Our target is a MoaD/ThiS family protein from the Asgard group of archaea. The site in question combines strands, nearby loops and helices, with both hydrophobic and charged side chains.

The target's sequence: MAQVLVKFFATIREVTGVKSIELEVGNIRELLKLLVQTYGNKFKDTVLDNDTGELKQFFSCMINGKRIELLEGYDTVLKDNDAVALFPPVGGG

We began with this antibody Fv: VH: QVQLQQSGPRLVRPSQTLSLTCAISGDSVSSSNVAWSWIRQSPSRGLEWLGRTYYLSRWHNDYAVSVKSRITVNPDTSRNQFTLQLNSVTPEDTALYYCARGVGRITSSRFDYWGQGTLVTVSS VL: QSALTQPASVSGSPGQSITISCTGTSSVIGYILGLTWYQQHPDKAPKVLLYYIIRRASGVSSRFSGSKSGNTASLTISGLQAEDQADYHCSSAAGEYTWVFGGGTKLTVL

The two are predicted to dock like this:
Amino acid sequence: MAQVLVKFFATIREVTGVKSIELEVGNIRELLKLLVQTYGNKFKDTVLDNDTGELKQFFSCMINGKRIELLEGYDTVLKDNDAVALFPPVGGG
Amino acid sequence: QVQLQQSGPRLVRPSQTLSLTCAISGDSVSSSNVAWSWIRQSPSRGLEWLGRTYYLSRWHNDYAVSVKSRITVNPDTSRNQFTLQLNSVTPEDTALYYCARGVGRITSSRFDYWGQGTLVTVSS
Amino acid sequence: QSALTQPASVSGSPGQSITISCTGTSSVIGYILGLTWYQQHPDKAPKVLLYYIIRRASGVSSRFSGSKSGNTASLTISGLQAEDQADYHCSSAAGEYTWVFGGGTKLTVL
Repeated sequence: MAQVLVKFFATIREVTGVKSIELEVGNIRELLKLLVQTYGNKFKDTVLDNDTGELKQFFSCMINGKRIELLEGYDTVLKDNDAVALFPPVGGG
Repeated sequence: QVQLQQSGPRLVRPSQTLSLTCAISGDSVSSSNVAWSWIRQSPSRGLEWLGRTYYLSRWHNDYAVSVKSRITVNPDTSRNQFTLQLNSVTPEDTALYYCARGVGRITSSRFDYWGQGTLVTVSS
Repeated sequence: QSALTQPASVSGSPGQSITISCTGTSSVIGYILGLTWYQQHPDKAPKVLLYYIIRRASGVSSRFSGSKSGNTASLTISGLQAEDQADYHCSSAAGEYTWVFGGGTKLTVL
């Protein structure tokens, strides 16, 4: 478990209603589960692939400015003071 | 096991300064993943967060708007404690005062350890 | 008037389930992820029951559960026991550096 700052951008921020929130979680998979439990189907349907529970195509997640695909993906272990950013698609509609 | 032990006077006259101390054991006042808060409780207003201090590269403070002009919360690293000073008190400041540890620094999720409480009466 | 609204009192009989609601205004809705429930017995400090709406604090019985629908979080106590008679408070951030509490709910076990 680590204390991380989660930042929400663009349409994701509109769904959550806040630009950032501090959370206690161990990895990205747990983070996404907690966000669904909190923000409900609005977050789930906007941000996640319903079959996998992972980000929809062209949504991205960065840890300290580095995309999770360049790390251990959704199972990347979070450390205290990590900054996690969630972005919607650029120009994708 | 984290424990918070409060001390300070229980009777304060109007216009004076209310001063309370919270001694910490089992944790450090300078721990970077927590914040140290004062919260009070009264029948008319319920639980009310007043302010906090925390260490992140340096000391920071945040205060509730309702008391911001009158409140100071200070750490004391040598004694591992933090204090509340509330200036110019009135009878409306009569309350049960708690110190508490908040988990997180920006959007603290919960106050997981509380002092025993100090009932402070403001009366002439 | 708190930005978090709770009923003043609820009651139940031993063995029953009860639910206490906590409804947020617009100022706290986006921070409701950090919603925390506290139990407070007479002459004692509040104790964390649930945080992040549903996550139980260490040592808290599974009889305590949380849920959320829209802007309303709920605390459910199943298998009600005499020692559950207490005040219950919800709290949330109301900004990055500001916190609020609900007005509190007195639970009576009959």

Numbering runs sequentially along each chain, not by an antibody scheme. Every structure and every change in binding was computed, not measured. Each variant was built on, and compared with, the best design so far, which I'll call the reference.

## Variant 1

Light-chain Leu33→Phe, in CDR-L1, gave a poorer predicted binder and was dropped. Phenylalanine is bulkier and more rigid than leucine, but neither this variant nor the start could be placed reliably on the target, so no contacts explained the result.

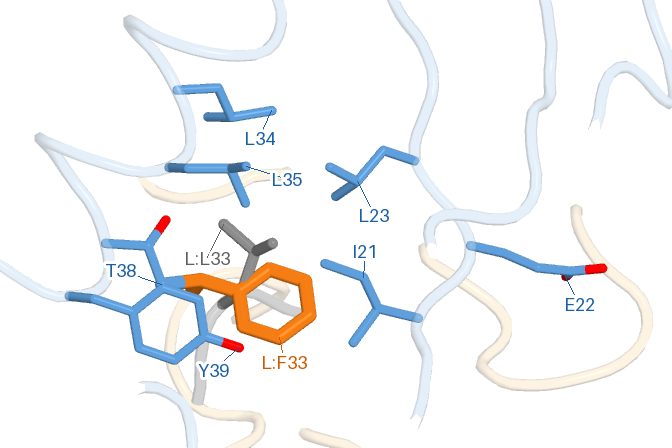
Light-chain Leu33→Phe, with the old side chain gray, the new one orange, and target residues including Ile21, Leu23 and Thr38 blue. These views use one predicted model apiece and draw its polar contacts as dashes; the text goes by what most predictions agree on, which may be fewer bonds.

## Variant 2

Heavy-chain Asn33→Leu, in CDR-H1, was expected to help. The antibody now took up a well-defined position, with the leucine resting against target Asp80. Leucine cannot pair with a charge, so it may have suited the spot through shape, fitting against the aspartate's carbon atoms. This variant became the reference.

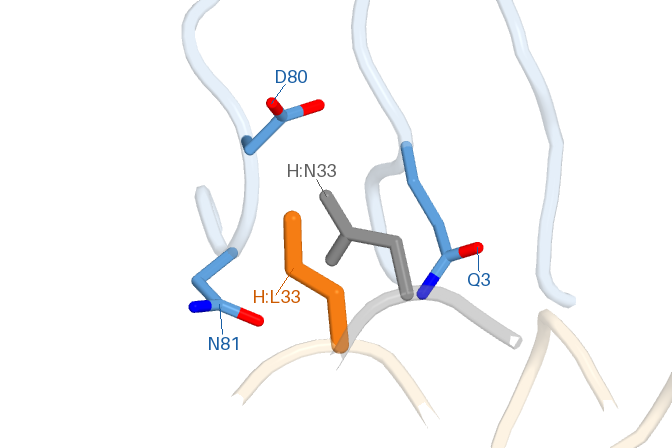
Heavy-chain Asn33→Leu beside target Gln3, Asp80 and Asn81.

## Variant 3

Heavy-chain Val103→Ile, in CDR-H3, left predicted binding about the same. Valine had grazed target Gln3 and Glu24; isoleucine, one carbon larger, grazed only Gln3. Light-chain Arg55 gained a salt bridge to target Glu24 without a net benefit, and the reference stood.

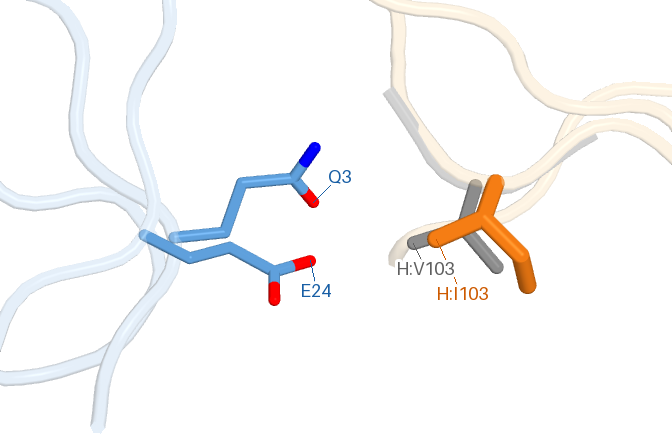
Heavy-chain Val103→Ile with target Gln3 and Glu24.

## Variant 4

With light-chain Gly30→Val, in CDR-L1, the antibody was about as likely to bind, by the model. The glycine's backbone hydrogen bond to target Tyr39 disappeared, and valine found no lasting partner. Heavy-chain Ile106 and Thr107 also lost contacts with target Leu5, Ile21 and Glu22. In exchange, heavy-chain Arg105 formed a salt bridge with target Glu22, while light-chain Tyr51 and Tyr52 reached target Glu24 and Leu34, respectively. Gains and losses seemed to cancel, and glycine stayed.

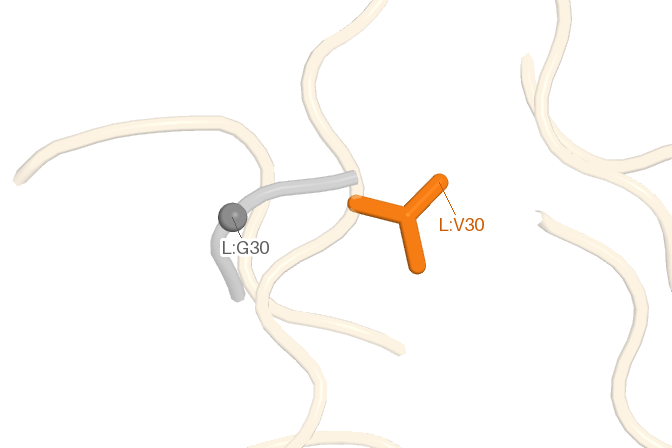
Light-chain Gly30→Val, with the old binder laid onto the new pose and no target residue near enough to draw.

## Variant 5

Light-chain Gly34→Leu, also in CDR-L1, produced a better predicted binder. Glycine had made no consistent contact, whereas leucine lay against target Ile21. Covering that hydrophobic side chain with another plausibly explained the gain. Elsewhere, the backbone of heavy-chain Leu33 gained a hydrogen bond to target Gln3, and that of heavy-chain Ser108 lost one to target Glu22. The mutation was carried forward.

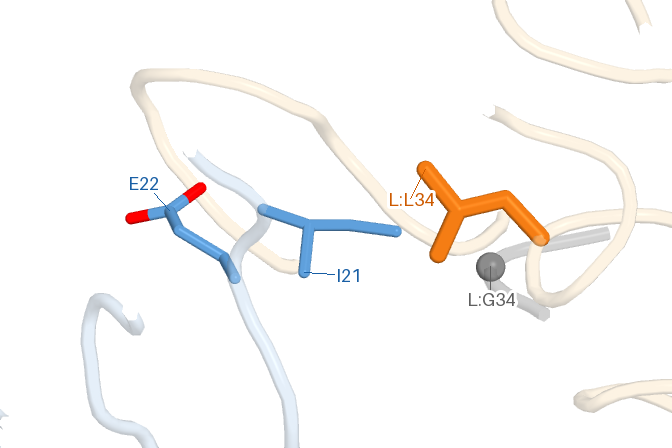
Light-chain Gly34→Leu next to target Ile21 and Glu22.

## Variant 6

Heavy-chain Leu33→Gln and Gly104→Tyr, with light-chain Tyr52→Thr, were expected to hurt greatly. No dependable complex emerged, and the set was discarded. In the reference, Tyr52 of CDR-L2 had leaned on target Leu23 and Glu24 and hydrogen-bonded to the Glu24 backbone, a reach threonine probably lacked. Tyrosine at heavy-chain 104 might have crowded target Gln3 and Glu22, and glutamine replaced the leucine beside target Asp80. Any of these could have contributed.

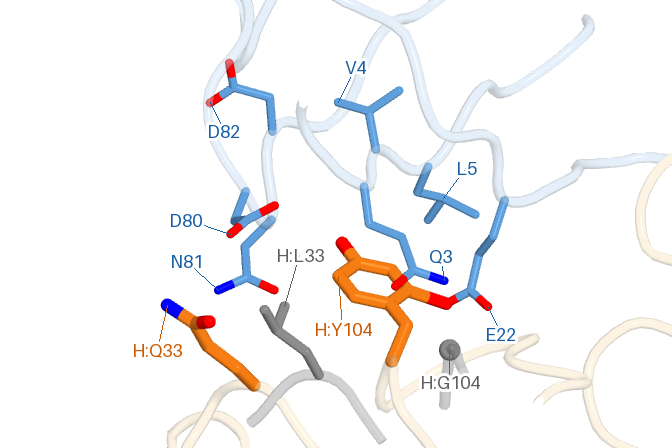
Heavy-chain Gly104→Tyr and Leu33→Gln among target residues including Gln3, Glu22 and Asp80.

## Variant 7

Light-chain Arg55→Tyr, in CDR-L2, was expected to make little difference. Arginine had brushed target Met1 and Glu24, and tyrosine brushed target Leu34 instead, while light-chain Tyr52 added a hydrogen bond to target Glu24. One marginal contact apparently substituted for another, and the mutation was not kept.

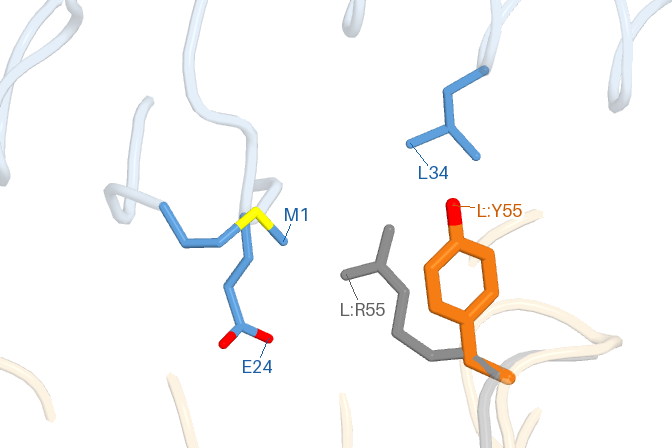
Light-chain Arg55→Tyr with target Met1, Glu24 and Leu34.

## Variant 8

Combining heavy-chain Arg105→Phe with light-chain Ile32→His and Leu34→Val made the antibody far less likely to bind, by the model. Its position became uncertain, and the reference was retained. Arg105, in CDR-H3, had hydrogen-bonded to target Asn81, which a phenylalanine side chain cannot do. Valine may have been too short to cover target Ile21, while light-chain Ile32 had only skimmed target Thr38. Their separate effects remained unknown.

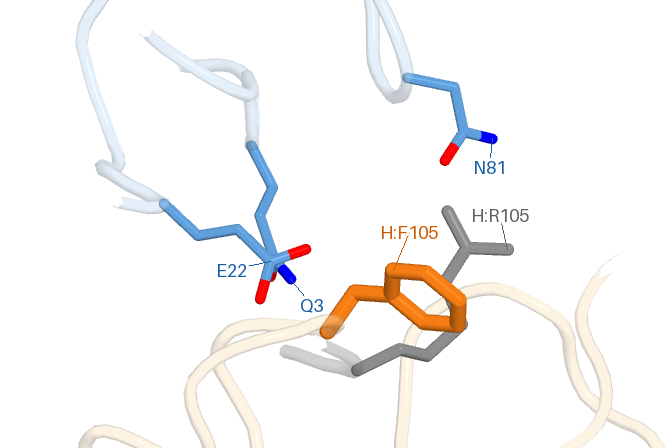
Heavy-chain Arg105→Phe, with the variant laid onto the earlier pose, near target Gln3, Glu22 and Asn81.

## Variant 9

Heavy-chain Val103→Ile came up again, now with light-chain Leu34 present, and gave a comparable predicted binder. Both side chains made only glancing contact with target Gln3 and Glu24, polar neighbours that presumably offered the extra carbon little. Valine remained in the reference.

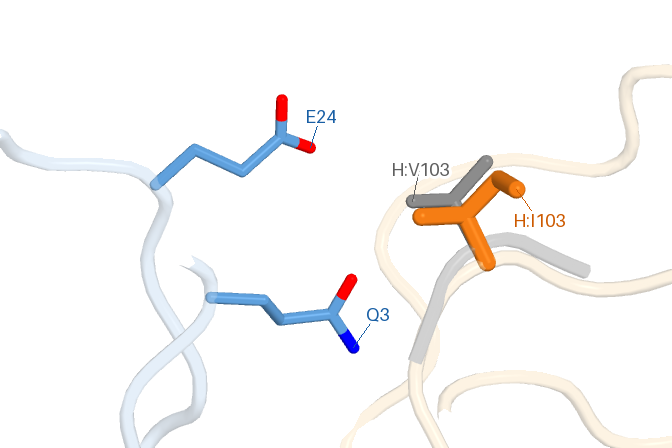
Heavy-chain Val103→Ile alongside target Gln3 and Glu24.

## Variant 10

Heavy-chain Arg105→Ile, with light-chain Gly30→Pro and Leu33→Phe, gave a much poorer predicted binder. It had no trustworthy placement and was set aside. Light-chain Leu33 had nestled among target Ile21, Leu23, Leu34 and Thr38, where an aromatic ring might not fit. Proline could have distorted the backbone that bonded to target Tyr39, and isoleucine could not supply arginine's hydrogen bond to target Asn81. The phenylalanine had been unfavorable alone, but in the starting design, so it could not take all the blame here.

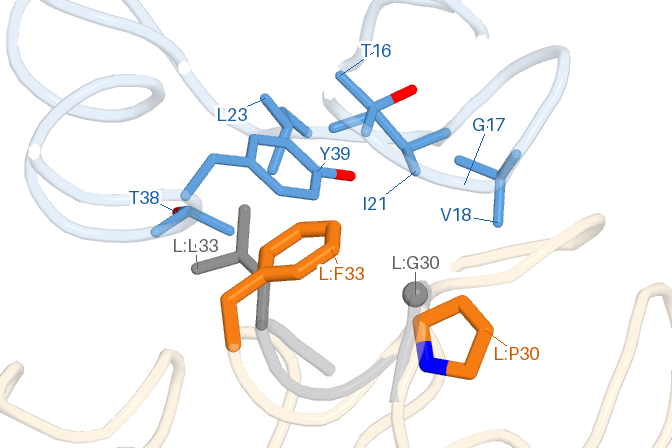
Light-chain Leu33→Phe and Gly30→Pro with target residues including Ile21, Leu23, Thr38 and Tyr39.

## Variant 11

Heavy-chain Val103→Leu and Thr107→Lys, plus light-chain Tyr52→Asn, were expected to hurt badly. The model found no convincing arrangement, and none was kept. Thr107, in CDR-H3, had hydrogen-bonded to target Glu22 through both backbone and side chain, a close fit that a long, flexible lysine would probably disturb. Asparagine also removed the ring lying on target Leu23 and Glu24. Heavy-chain 103 had been peripheral, although its contribution could not be excluded.

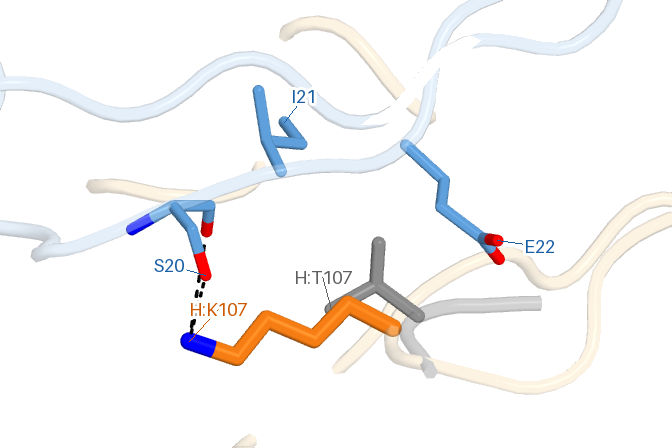
Heavy-chain Thr107→Lys beside target Ser20, Ile21 and Glu22.

## Variant 12

With heavy-chain Leu33→Gly and Thr107→Ser and light-chain Leu34→Pro, binding was far less likely, by the model. No reliable complex formed, and the reference held. The mutations removed the leucines that had met target Asp80 and Ile21, and glycine and proline could also have altered their loops' shapes. Serine kept a hydroxyl that might still reach the target Glu22 backbone, but it was never tested alone.

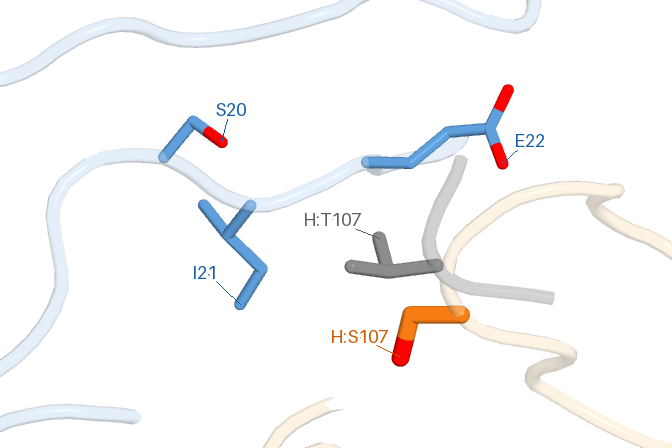
Heavy-chain Thr107→Ser with target Ser20, Ile21 and Glu22.

## Variant 13

Light-chain Trp99→Tyr, in CDR-L3, made the antibody more likely to bind, by the model. Neither aromatic residue kept contact with the target. However, heavy-chain Arg105 gained a salt bridge to target Glu22 and light-chain Tyr52 a hydrogen bond to target Glu24, while heavy-chain Ile106 stopped pressing against target Glu22. The smaller ring may have acted indirectly, letting neighbouring loops settle differently. This became the reference.

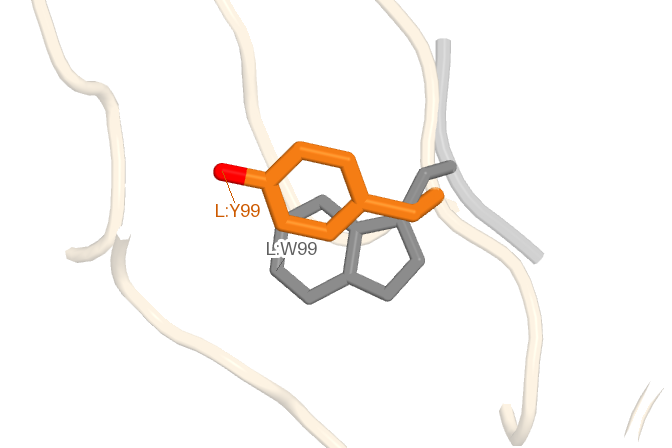
Light-chain Trp99→Tyr, with no target residue close enough to show.

## Variant 14

Heavy-chain Val103→Ile, with light-chain Ile32→Met and Ile54→Thr, gave a better predicted binder, and all three were carried forward. The contacts did not explain why. Heavy-chain 103 still grazed target Gln3 and Glu24, light-chain 32 lost its faint contact with target Thr38, and light-chain 54, in CDR-L2, had no regular partner before or after. Val103→Ile had twice been neutral alone, which suggested a role for the light-chain mutations or the combination.

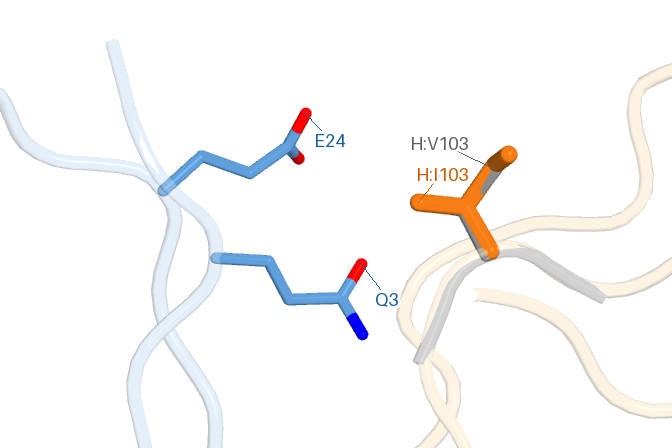
Heavy-chain Val103→Ile near target Gln3 and Glu24.

## Variant 15

Heavy-chain Leu33→Asn, with light-chain Tyr31→Ile and Leu34→Arg, was expected to hurt severely. Asparagine still touched target Gln3, but the backbone bond to it and the contact with target Asp80 were gone. Light-chain Tyr31 had covered target Val18 and Ile21, and isoleucine held neither. Arginine exchanged leucine's contact with target Ile21 for a hydrogen bond to the Glu22 backbone.

Heavy-chain Thr107 and light-chain Gly30 and Tyr52 lost hydrogen bonds too, and new contacts from light-chain Tyr52 and Arg55 did not compensate. Uncovering the hydrophobic patch was plausibly part of the cost. The variant was dropped.

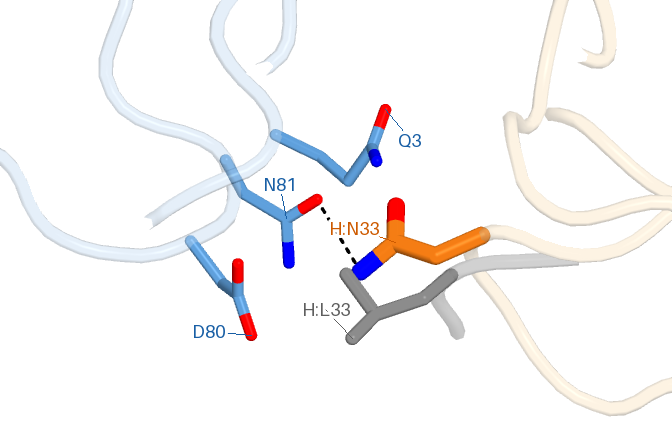
Heavy-chain Leu33→Asn with target Gln3, Asp80 and Asn81.

## Variant 16

Heavy-chain Arg110→His, in CDR-H3, yielded a poorer predicted binder. Arginine had formed a salt bridge with target Glu24; histidine, shorter and mostly uncharged, made no persistent contact. Light-chain Arg55 paired with that glutamate instead, but hydrogen bonds from light-chain Tyr52 to target Glu24 and from heavy-chain Leu33 to target Gln3 were lost. Arginine's length and charge both seemed useful here, and it stayed.

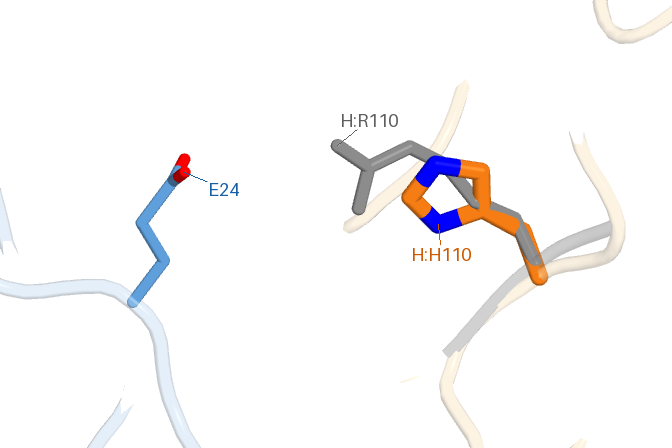
Heavy-chain Arg110→His beside target Glu24.

## The overall best design

The best design was variant 14, a far better predicted binder than the start, with a confidently modelled interface. It carried heavy-chain Asn33→Leu and Val103→Ile, and light-chain Ile32→Met, Gly34→Leu, Ile54→Thr and Trp99→Tyr.

Its sequence: VH: QVQLQQSGPRLVRPSQTLSLTCAISGDSVSSSLVAWSWIRQSPSRGLEWLGRTYYLSRWHNDYAVSVKSRITVNPDTSRNQFTLQLNSVTPEDTALYYCARGIGRITSSRFDYWGQGTLVTVSS VL: QSALTQPASVSGSPGQSITISCTGTSSVIGYMLLLTWYQQHPDKAPKVLLYYITRRASGVSSRFSGSKSGNTASLTISGLQAEDQADYHCSSAAGEYTYVFGGGTKLTVL

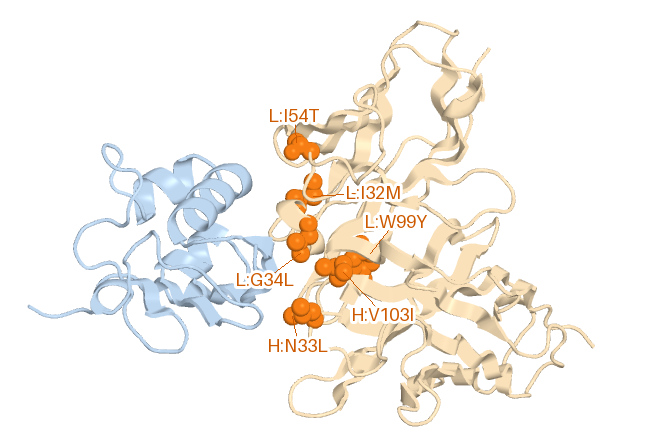
The whole final complex, with the target pale blue, the binder pale orange and side chains that differ from the start as orange spheres.

So what did this target want? Along its acidic strand, the predictions favored hydrogen bonds and long, positive side chains. The backbones of heavy-chain Arg105, Ile106 and Thr107 bonded to target Glu22, reinforced by the threonine's hydroxyl and the arginine's charge. Heavy-chain Arg110 and light-chain Tyr52 held target Glu24, while acidic light-chain Glu96, never varied, met target Lys19 and Ser20.

Over the hydrophobic patch, they favored leucines and an aromatic ring: light-chain Tyr31 and Leu34 around target Val18 and Ile21, and light-chain Leu33 against target Leu23, Leu34 and Thr38. They also preferred leucine at heavy-chain 33, beside target Gln3 and Asp80, and tyrosine over tryptophan at light-chain 99, despite its lack of direct contact.

The predictions argued against histidine at heavy-chain 110 and phenylalanine at light-chain 33. More tentatively, since these mutations came in groups, they discouraged proline in CDR-L1, charge over target Ile21, and replacing heavy-chain Arg105 or Thr107 or light-chain Tyr31 or Tyr52.